Q: The target is riboflavin synthase from a bacterium of the candidate phyla, with this sequence: MFTGIIEEKGKISKILKGKVKKIHIQSRLENKKGDSISIQGTCLTVTDIDKKGFSVEAMRQTKGITTLSDWRVGDYVNLERALKINDRIGGHILLGHVDEIGKLIRIKGNEYFFQVNTKSSKYLIPKGSIGINGVSLTINTISRNIFSVCLIPFTLDNTTLGNLKIGSFVNIEYDYLVKILIYKTL

The starting design is a 65-residue minibinder: GKEERRRAAIELLKAAYKKLVARANIILEFEKKQGKSKEAAPILKEIVQMRMGDVAAEVLEQLKQ

Structure prediction before any mutation:
């Protein structure tokens, strides 16, 4: 489990392609082999550690529900280690299970507008919680399948959300409580 | 020691519960505006309890270390 409060922007330093992608990330975070870590909102398992960072393995994807297939050496990614007993919960609870790719379609001041699949509009709740690239955010406005969030300078400076441009794709994780409520009320 | 870790685990569970209840209340307020609150309220309570079970299981696994 994660809180959606980013600890570090890591740098992808190596990608080995194959049936399973092996990805090395430069990071100052202290990890152990077998740990869960959120990478751009995707929960992955640490497989190896070295002096410069850590490695993970992921199933190869050409197109999918995450941006992982588009990651390149030199890209920065949001990192959050799994919740520890002594941690504070600053955001909301995220699983690191990306539901879909969304698209940044408009910026107005500090208000960022994202488009999601029209079938996912039901998961958008006014003032509700949402995960974007592993960042815990509060929904500001909703119009059908378009929602906005307000990104303050601290968030823009300390996460990959500050690197987004109109047309950028992002990992979306909807509120687990909303998803289960809808499922149970069908 | 073990006692200190146990106390930290209890505080983490309390904080997680407060966050989940706050989120459930936001969702319930939205459902009230849609006229669906009688159906949603008991379901949201059950979902919060199930989610707390998941958090507790993760905390217990960490306490074994």
């Amino acid at each position: 489990m994660f809180t959606g409060i980013i600890e570090e922007k890591g740098k992808i330093s190596k990608i080995l392609k194959g049936k399973v992608k092996k990805i090395h990330i430069q990071s100052r975070l202290e990890n152990k082999k077998g740990d869960s870590i959120s990478i751009q909102g995707t929960c992955l398992t640490v497989t190896d550690i070295d002096k410069k960072g850590f490695s993970v393995e992921a199933m190869r994807q050409t197109k999918g529900i995450t941006t992982l297939s588009d990651w390149r050496v030199g890209d920065y990614v949001n990192l959050e280690r799994a919740l520890k007993i002594n941690d504070r919960i600053g955001g909301h609870i995220l699983l690191g299970h990306v539901d879909e790719i969304g698209k940044l379609i408009r910026i107005k001041g500090n208000e960022y507008f994202f488009q999601v699949n029209t079938k996912s509009s039901k998961y958008l709740i006014p003032k509700g919680s949402i995960g974007i690239n592993g960042v815990s955010l509060t929904i500001n406005t909703i119009s059908r399948n378009i929602f906005s969030v307000c990104l303050i300078p601290f968030t823009l400076d300390n996460t990959t959300l500050g690197n987004l441009k109109i047309g950028s794709f992002v990992n979306i994780e909807y509120d687990y409580l909303v998803k289960i409520l809808i499922y149970k009320t069908l | 020691g073990k006692e200190e870790r146990r106390r930290a685990a209890i505080e983490l569970l309390k904080a997680a519960y407060k966050k989940l209840v706050a989120r459930a209340n936001i969702i319930l307020e939205f459902e009230k505006k849609q006229g669906k609150s009688k159906e949603a309220a008991p379901i949201l309570k059950e979902i919060v309890q199930m989610r707390m079970g998941d958090v507790a299981a993760e905390v217990l696994e960490q306490l074994k270390q």

How does it sit on the target?

A: The structures and outcomes here are all computed predictions, with no binding measurements behind them. The binder lays two helices against the target. On the first, Leu12 meets the target's loop residues Leu83, Ile85 and Ile89, while Ile26 and Phe30 cover the target's Ile125 to Lys127. On the second, Ile43, Leu44 and Ile47 face the target helix bearing Leu177, Ile180 and Leu181.

Q: Suppose R23Y were present in the first helix. Would this become a poorer binder?

A: Yes, a poorer one is predicted. Arg23 rests against the target's His92, hydrogen-bonds to its Ile93 backbone and forms a salt bridge with its Asp175. With tyrosine, the binder cannot be placed reliably. A rigid ring may fit this polar site badly.

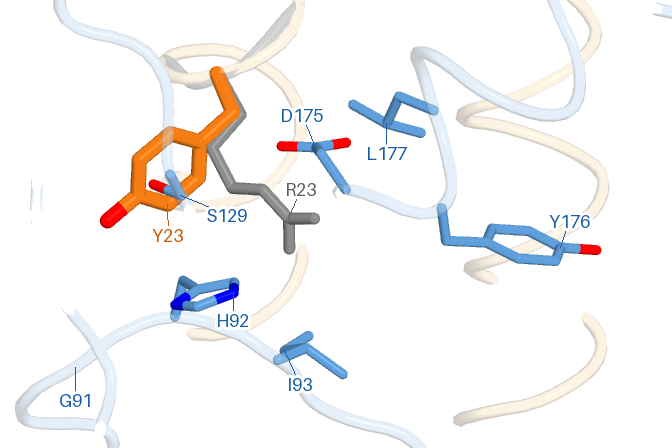
R23Y, with the old side chain gray, the new one orange and target residues, including His92, Ile93 and Asp175, blue. Dashes in these pictures mark polar contacts in a single prediction; the text follows the consensus of the predictions, so the two can differ.

Q: What consequence does K19W, a turn earlier, have for binding?

A: Predicted binding becomes weaker. Lys19 lies along the target's Ile89 and hydrogen-bonds to its Gly91 backbone. Tryptophan leaves the binder's position uncertain, perhaps because its broad ring cannot follow the loop as a flexible lysine can.

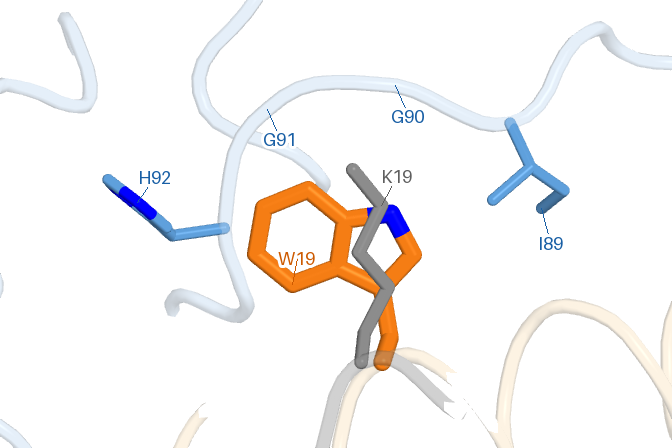
K19W beside the target's Ile89, Gly90, Gly91 and His92.

Q: Would a design with I47M, in the second helix, be expected to bind less well than the starting design?

A: Yes, weaker binding is predicted. Ile47 sits against the target's Leu177, Ile180 and Leu181, whereas methionine gives no dependable arrangement. Both are hydrophobic, so the extra length may be the difficulty.

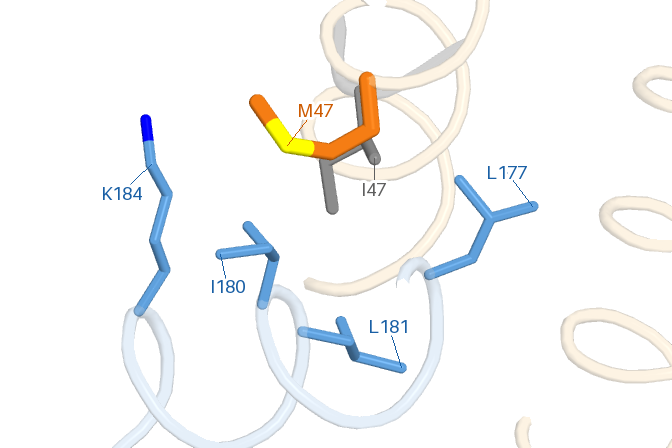
I47M facing the target's Leu177, Ile180 and Leu181.

Q: Is binding impaired by I47A?

A: Not at all; it's predicted to be greatly enhanced, and this becomes the working design. Of isoleucine's partners, Ala47 keeps only the target's Ile180. The binder's Ile43 now reaches that residue too, and its Val48 meets the target's Leu177, though its Glu46 loses a salt bridge to the target's Lys184. A small side chain plausibly lets the helices settle together better.

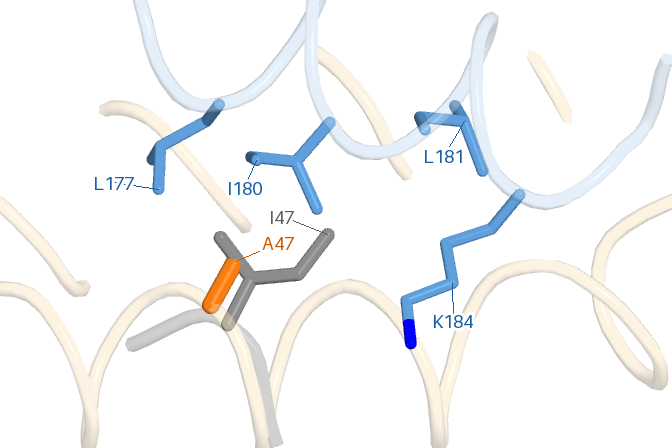
I47A with the target's Leu177, Ile180, Leu181 and Lys184.

Q: What would you expect F30N, in the first helix, to do to binding strength, if anything?

A: Probably weaken it severely, going by the prediction. Asn30 still touches the target's Ile125 and Pro126, but a small polar amide is presumably a poor replacement for an aromatic ring on that nonpolar patch. Farther off, the changes include the binder's Leu12 parting from the target's Leu83.

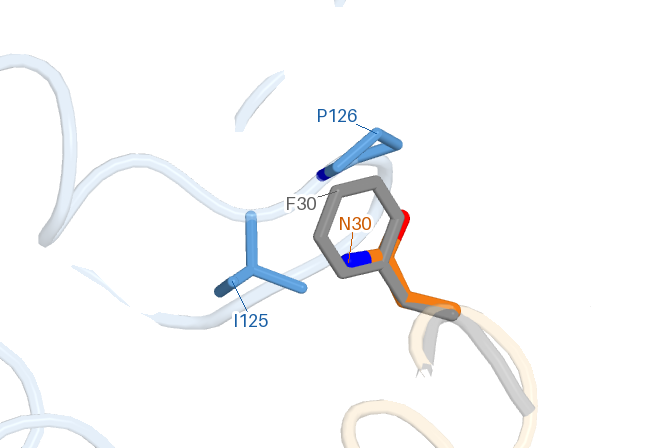
F30N against the target's Ile125 and Pro126.

Q: Suppose the working design carried A9L, early in that helix. Would it be a poorer binder?

A: Yes, according to the prediction. Ala9 fits against the target's Ile85, while the larger leucine only grazes it. The spot seems to suit a methyl group better than a branched chain.

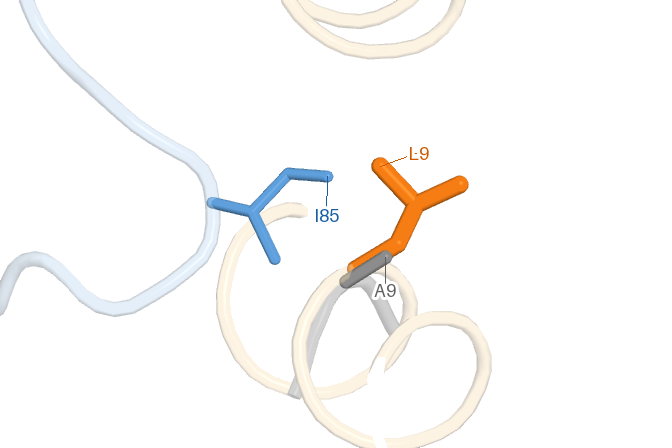
A9L next to the target's Ile85.

Q: What consequence does the neighboring substitution A8S have?

A: Essentially none; predicted binding is about the same. Ala8 only brushes the target's Ile85 and Asn86, whereas serine rests on the former and hydrogen-bonds to the latter. The new bond may merely replace one with water. The working design keeps alanine.

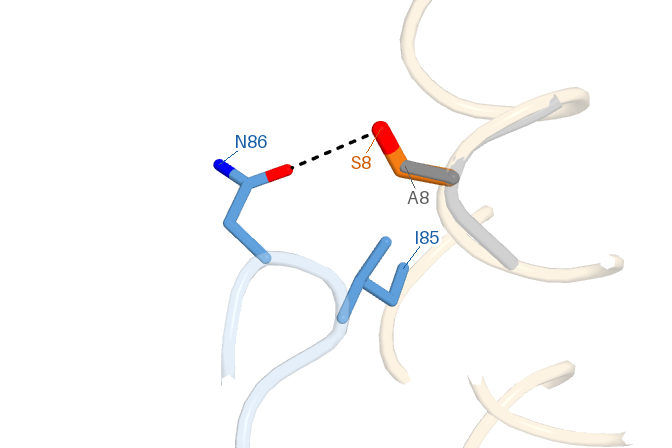
A8S near the target's Ile85 and Asn86.

Q: Would a design with I27Y and I43W, one in each helix, be predicted to bind less well than the working design?

A: Yes, the predicted binding is weaker. Tyr27 keeps isoleucine's contacts with the target's Leu177 and Val178, adds its Ile125, Gly128 and Asp175, and hydrogen-bonds to that aspartate and the target's Ser129 backbone. Trp43 keeps the target's Lys184 but gives up its Ile180 and Leu181. Lost hydrophobic packing may outweigh the gains, though neither substitution can be blamed alone.

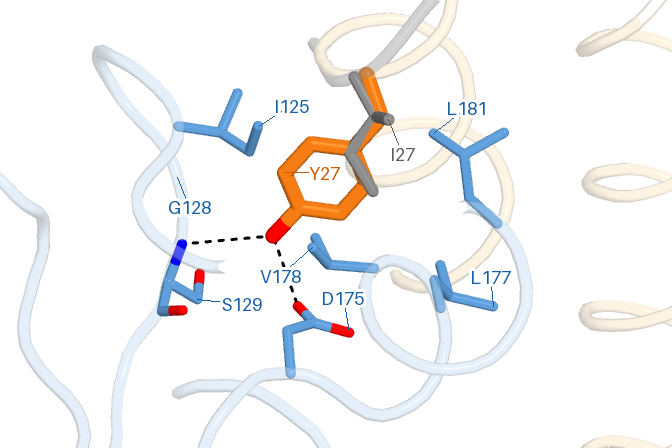
I27Y among the target's Ile125, Ser129, Asp175, Leu177 and Val178.

Q: Is binding impaired by L20K, in the middle of the first helix?

A: Yes, it's predicted to be badly impaired. Leu20 contacts the target's Ile93, and with lysine no trustworthy placement emerges. Burying a charge beside a hydrophobic residue is a likely cost.

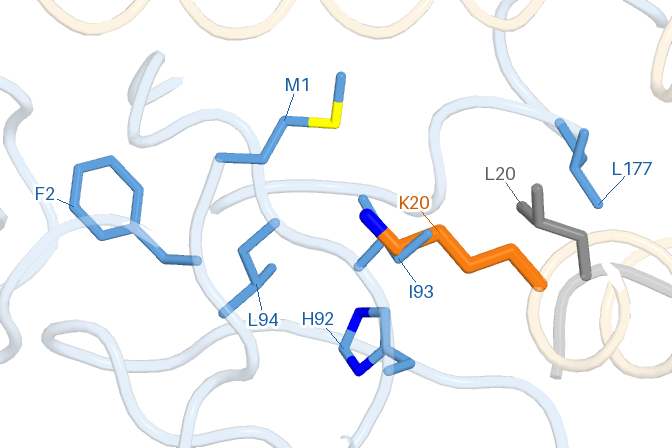
L20K laid onto the earlier design's pose, near the target's Met1, Ile93 and Leu177.

Q: What would you expect A47P to do to the strength of binding?

A: It is expected to weaken it a great deal. Ala47 nestles against the target's Ile180, but with proline the docking becomes uncertain. Although compact, proline lacks the backbone hydrogen that a helix needs, so it may distort the second helix where it faces the target.

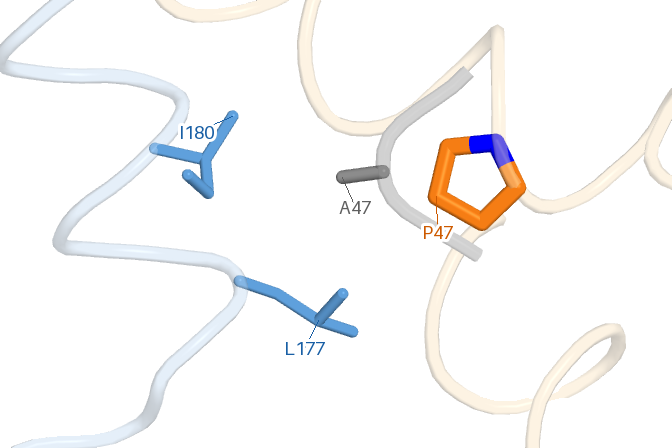
A47P laid onto the earlier design's pose, beside the target's Leu177 and Ile180.

Q: Suppose R51L were present, a turn farther along. Would the binder be poorer for it?

A: No, it is predicted to be better, and R51L joins I47A in the working design. Arg51 touches the target's Met1, Leu95 and Tyr176; leucine touches its Tyr176 and Leu177. These largely nonpolar surroundings probably suit a hydrocarbon side chain better than a charged one.

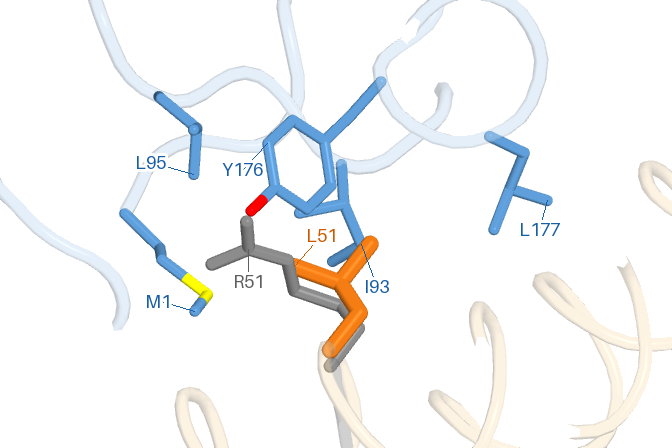
R51L with the target's Met1, Leu95, Tyr176 and Leu177.

Q: Does A16Y, in the first helix, improve complementarity at the interface?

A: No, modelled binding worsens. Ala16 scarcely reaches the target's Ile89, while tyrosine spreads over its Met1, Leu83, Ile89 and Ile93. However, the binder's Asp54 loses contact with that methionine. The ring may disturb neighboring packing, but the contacts don't clearly explain the result.

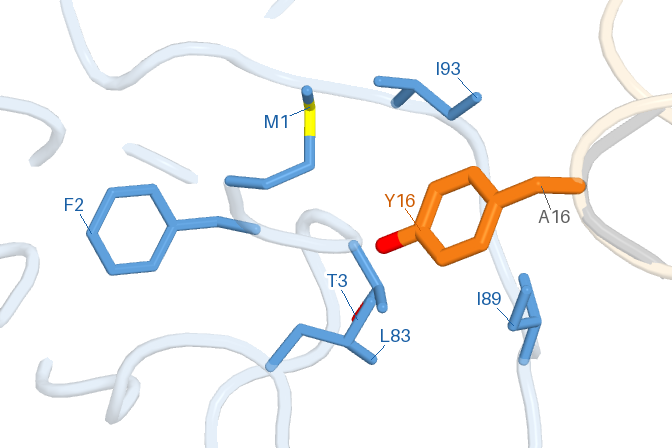
A16Y among the target's Met1, Leu83, Ile89 and Ile93.

Q: Suppose the substitution were R23N. Would that make a poorer binder?

A: No, a better one is predicted, and the working design takes it on. Before the substitution, Arg23 lies against the target's His92 and Ser129 and hydrogen-bonds to the serine. Asn23 hydrogen-bonds to both the target's Ser129 and Asp175, and the binder's Ala15 gains contact with the target's Ile89. Together with the tyrosine result, this suggests a preference for a compact polar group, with no need for a positive charge.

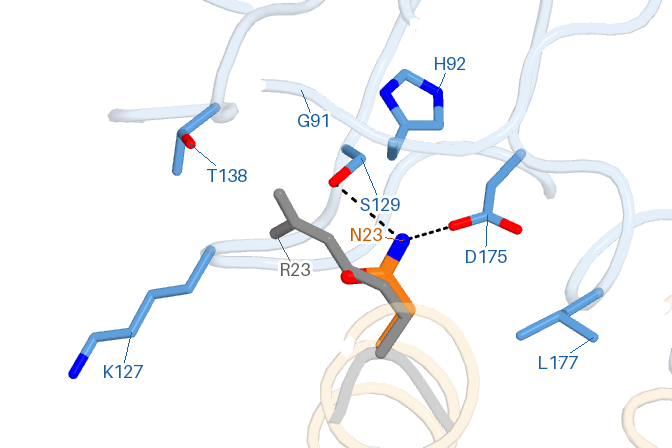
R23N near the target's His92, Ser129 and Asp175.

Q: What consequence does A24V, next door, have for binding?

A: Computed binding becomes weaker. Alanine and valine alike only skim the target's Leu177, but the binder's Val48 and Leu51 both lose that leucine, and its Glu39 loses the target's Thr185. The added bulk may nudge the second helix out of place.

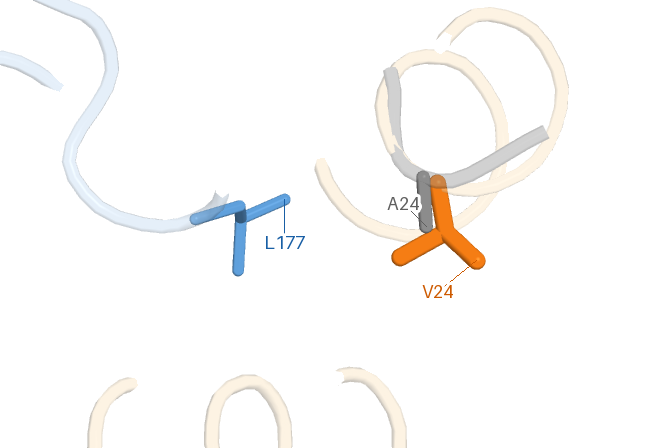
A24V beside the target's Leu177.

Q: Would weaker binding be expected from Q62W, near the end of the second helix?

A: Yes, that is the prediction. Gln62 hydrogen-bonds to the target's backbone at Leu83 and Ile85 and lies against its Lys84 and Ile85. Tryptophan keeps only a contact with that isoleucine, which the binder's Ala9 no longer meets. Glutamine's amide can both donate and accept hydrogen bonds, which probably suits this stretch of backbone.

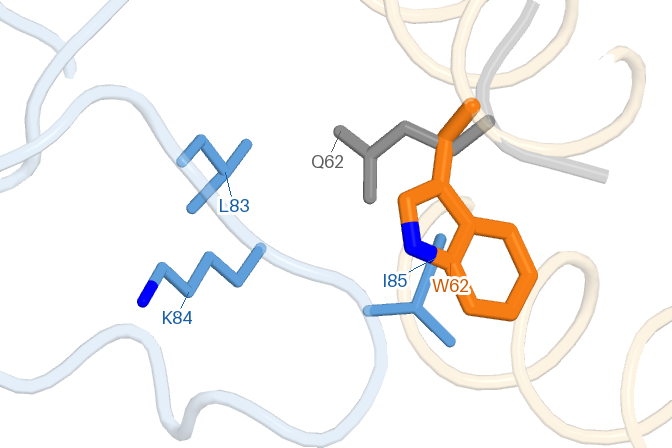
Q62W along the target's Leu83, Lys84 and Ile85.

Q: Is binding impaired by V59E together with L63R, in the same region?

A: Yes, heavily so in the prediction. Glu59, like valine, has only a glancing contact with the target's Ile85, while Arg63 loses leucine's hold on it and finds no lasting partner. The binder's Ala9 contact and Gln62 hydrogen bond with that isoleucine also go. The charges may spoil its hydrophobic surroundings, but their separate effects are unknown.

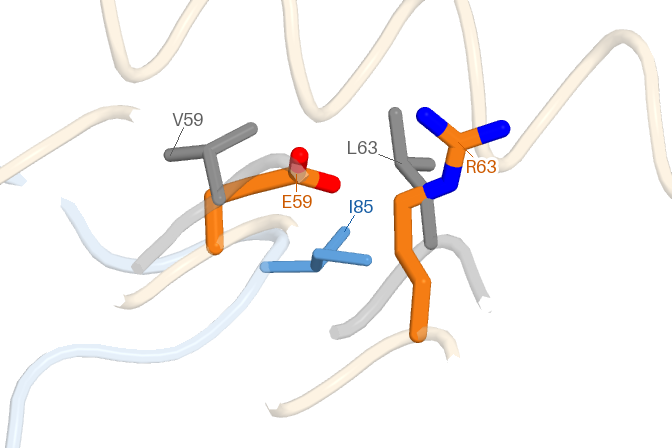
V59E and L63R around the target's Ile85.

Q: What would you expect I26D, in the first helix, to do to binding?

A: A sharp weakening is predicted. Ile26 leans on the target's Lys127, and aspartate makes no stable contact with the target despite its opposite charge. The binder's Asn23 also loses its hydrogen bond to the target's Ser129. The useful surface here may be the hydrocarbon stem of the lysine.

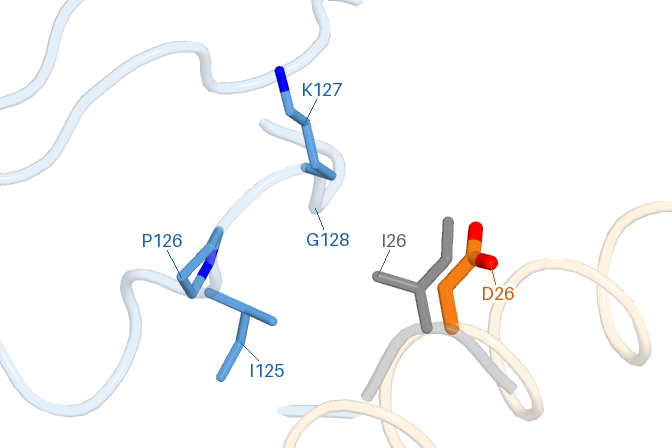
I26D by the target's Ile125, Pro126, Lys127 and Gly128.

Q: Do L20A and D54L together, one in each helix, improve complementarity?

A: Yes, predicted binding improves, and both enter the working design. Ala20 gives up leucine's contact with the target's Ile93 and just brushes its Leu177. Leu54 keeps aspartate's contact with the target's Met1 and adds its Tyr176. Among other shifts, the binder's Lys19 gains contact with the target's Gly91, and its Ala47 with the target's Leu177. Less central bulk and more nonpolar cover could both help, but the credit cannot be divided.

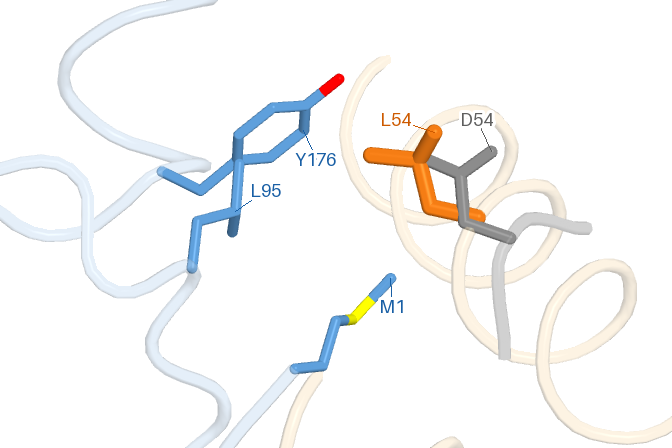
D54L with the target's Met1, Leu95 and Tyr176.

Q: Which design ranks best overall?

A: The one carrying L20A, R23N, I47A, R51L and D54L, which is confidently placed and predicted to bind far better than the start. Its sequence is: GKEERRRAAIELLKAAYKKAVANANIILEFEKKQGKSKEAAPILKEAVQMLMGLVAAEVLEQLKQ

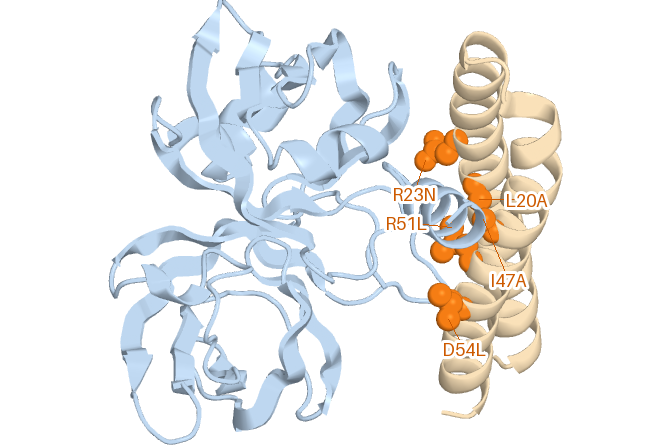
The whole final complex, with the target pale blue, the binder pale orange and the side chains that differ from the start as orange spheres.

Q: What does this target want from a binder?

A: The predictions favor a close, nonpolar fit against the target helix from Tyr176 to Leu181. On the binder, that means alanine at 47 and 24 and leucine at 51, with Ala20 and Leu54 favored as a pair. The binder's Ile26 and Phe30 supply hydrophobic cover for the target's Ile125 to Lys127, and a small Ala9 suits the target's Ile85.

Polar side chains are favored where they match a particular site: the binder's Asn23 at the target's Ser129 and Asp175, its Gln62 at the target's loop backbone, and its flexible Lys19 along the target's Ile89 to His92.

The predictions count against extra bulk at binder positions 9, 16, 24 and 47, proline at 47, and the aromatic replacements at 19, 23 and 62 or at 27 and 43 together. They also disfavor lysine at 20, aspartate at 26, asparagine at 30, and the paired charges at 59 and 63. An added contact or hydrogen bond does not by itself make a better design, so each substitution is best judged along with what happens to the packing around it.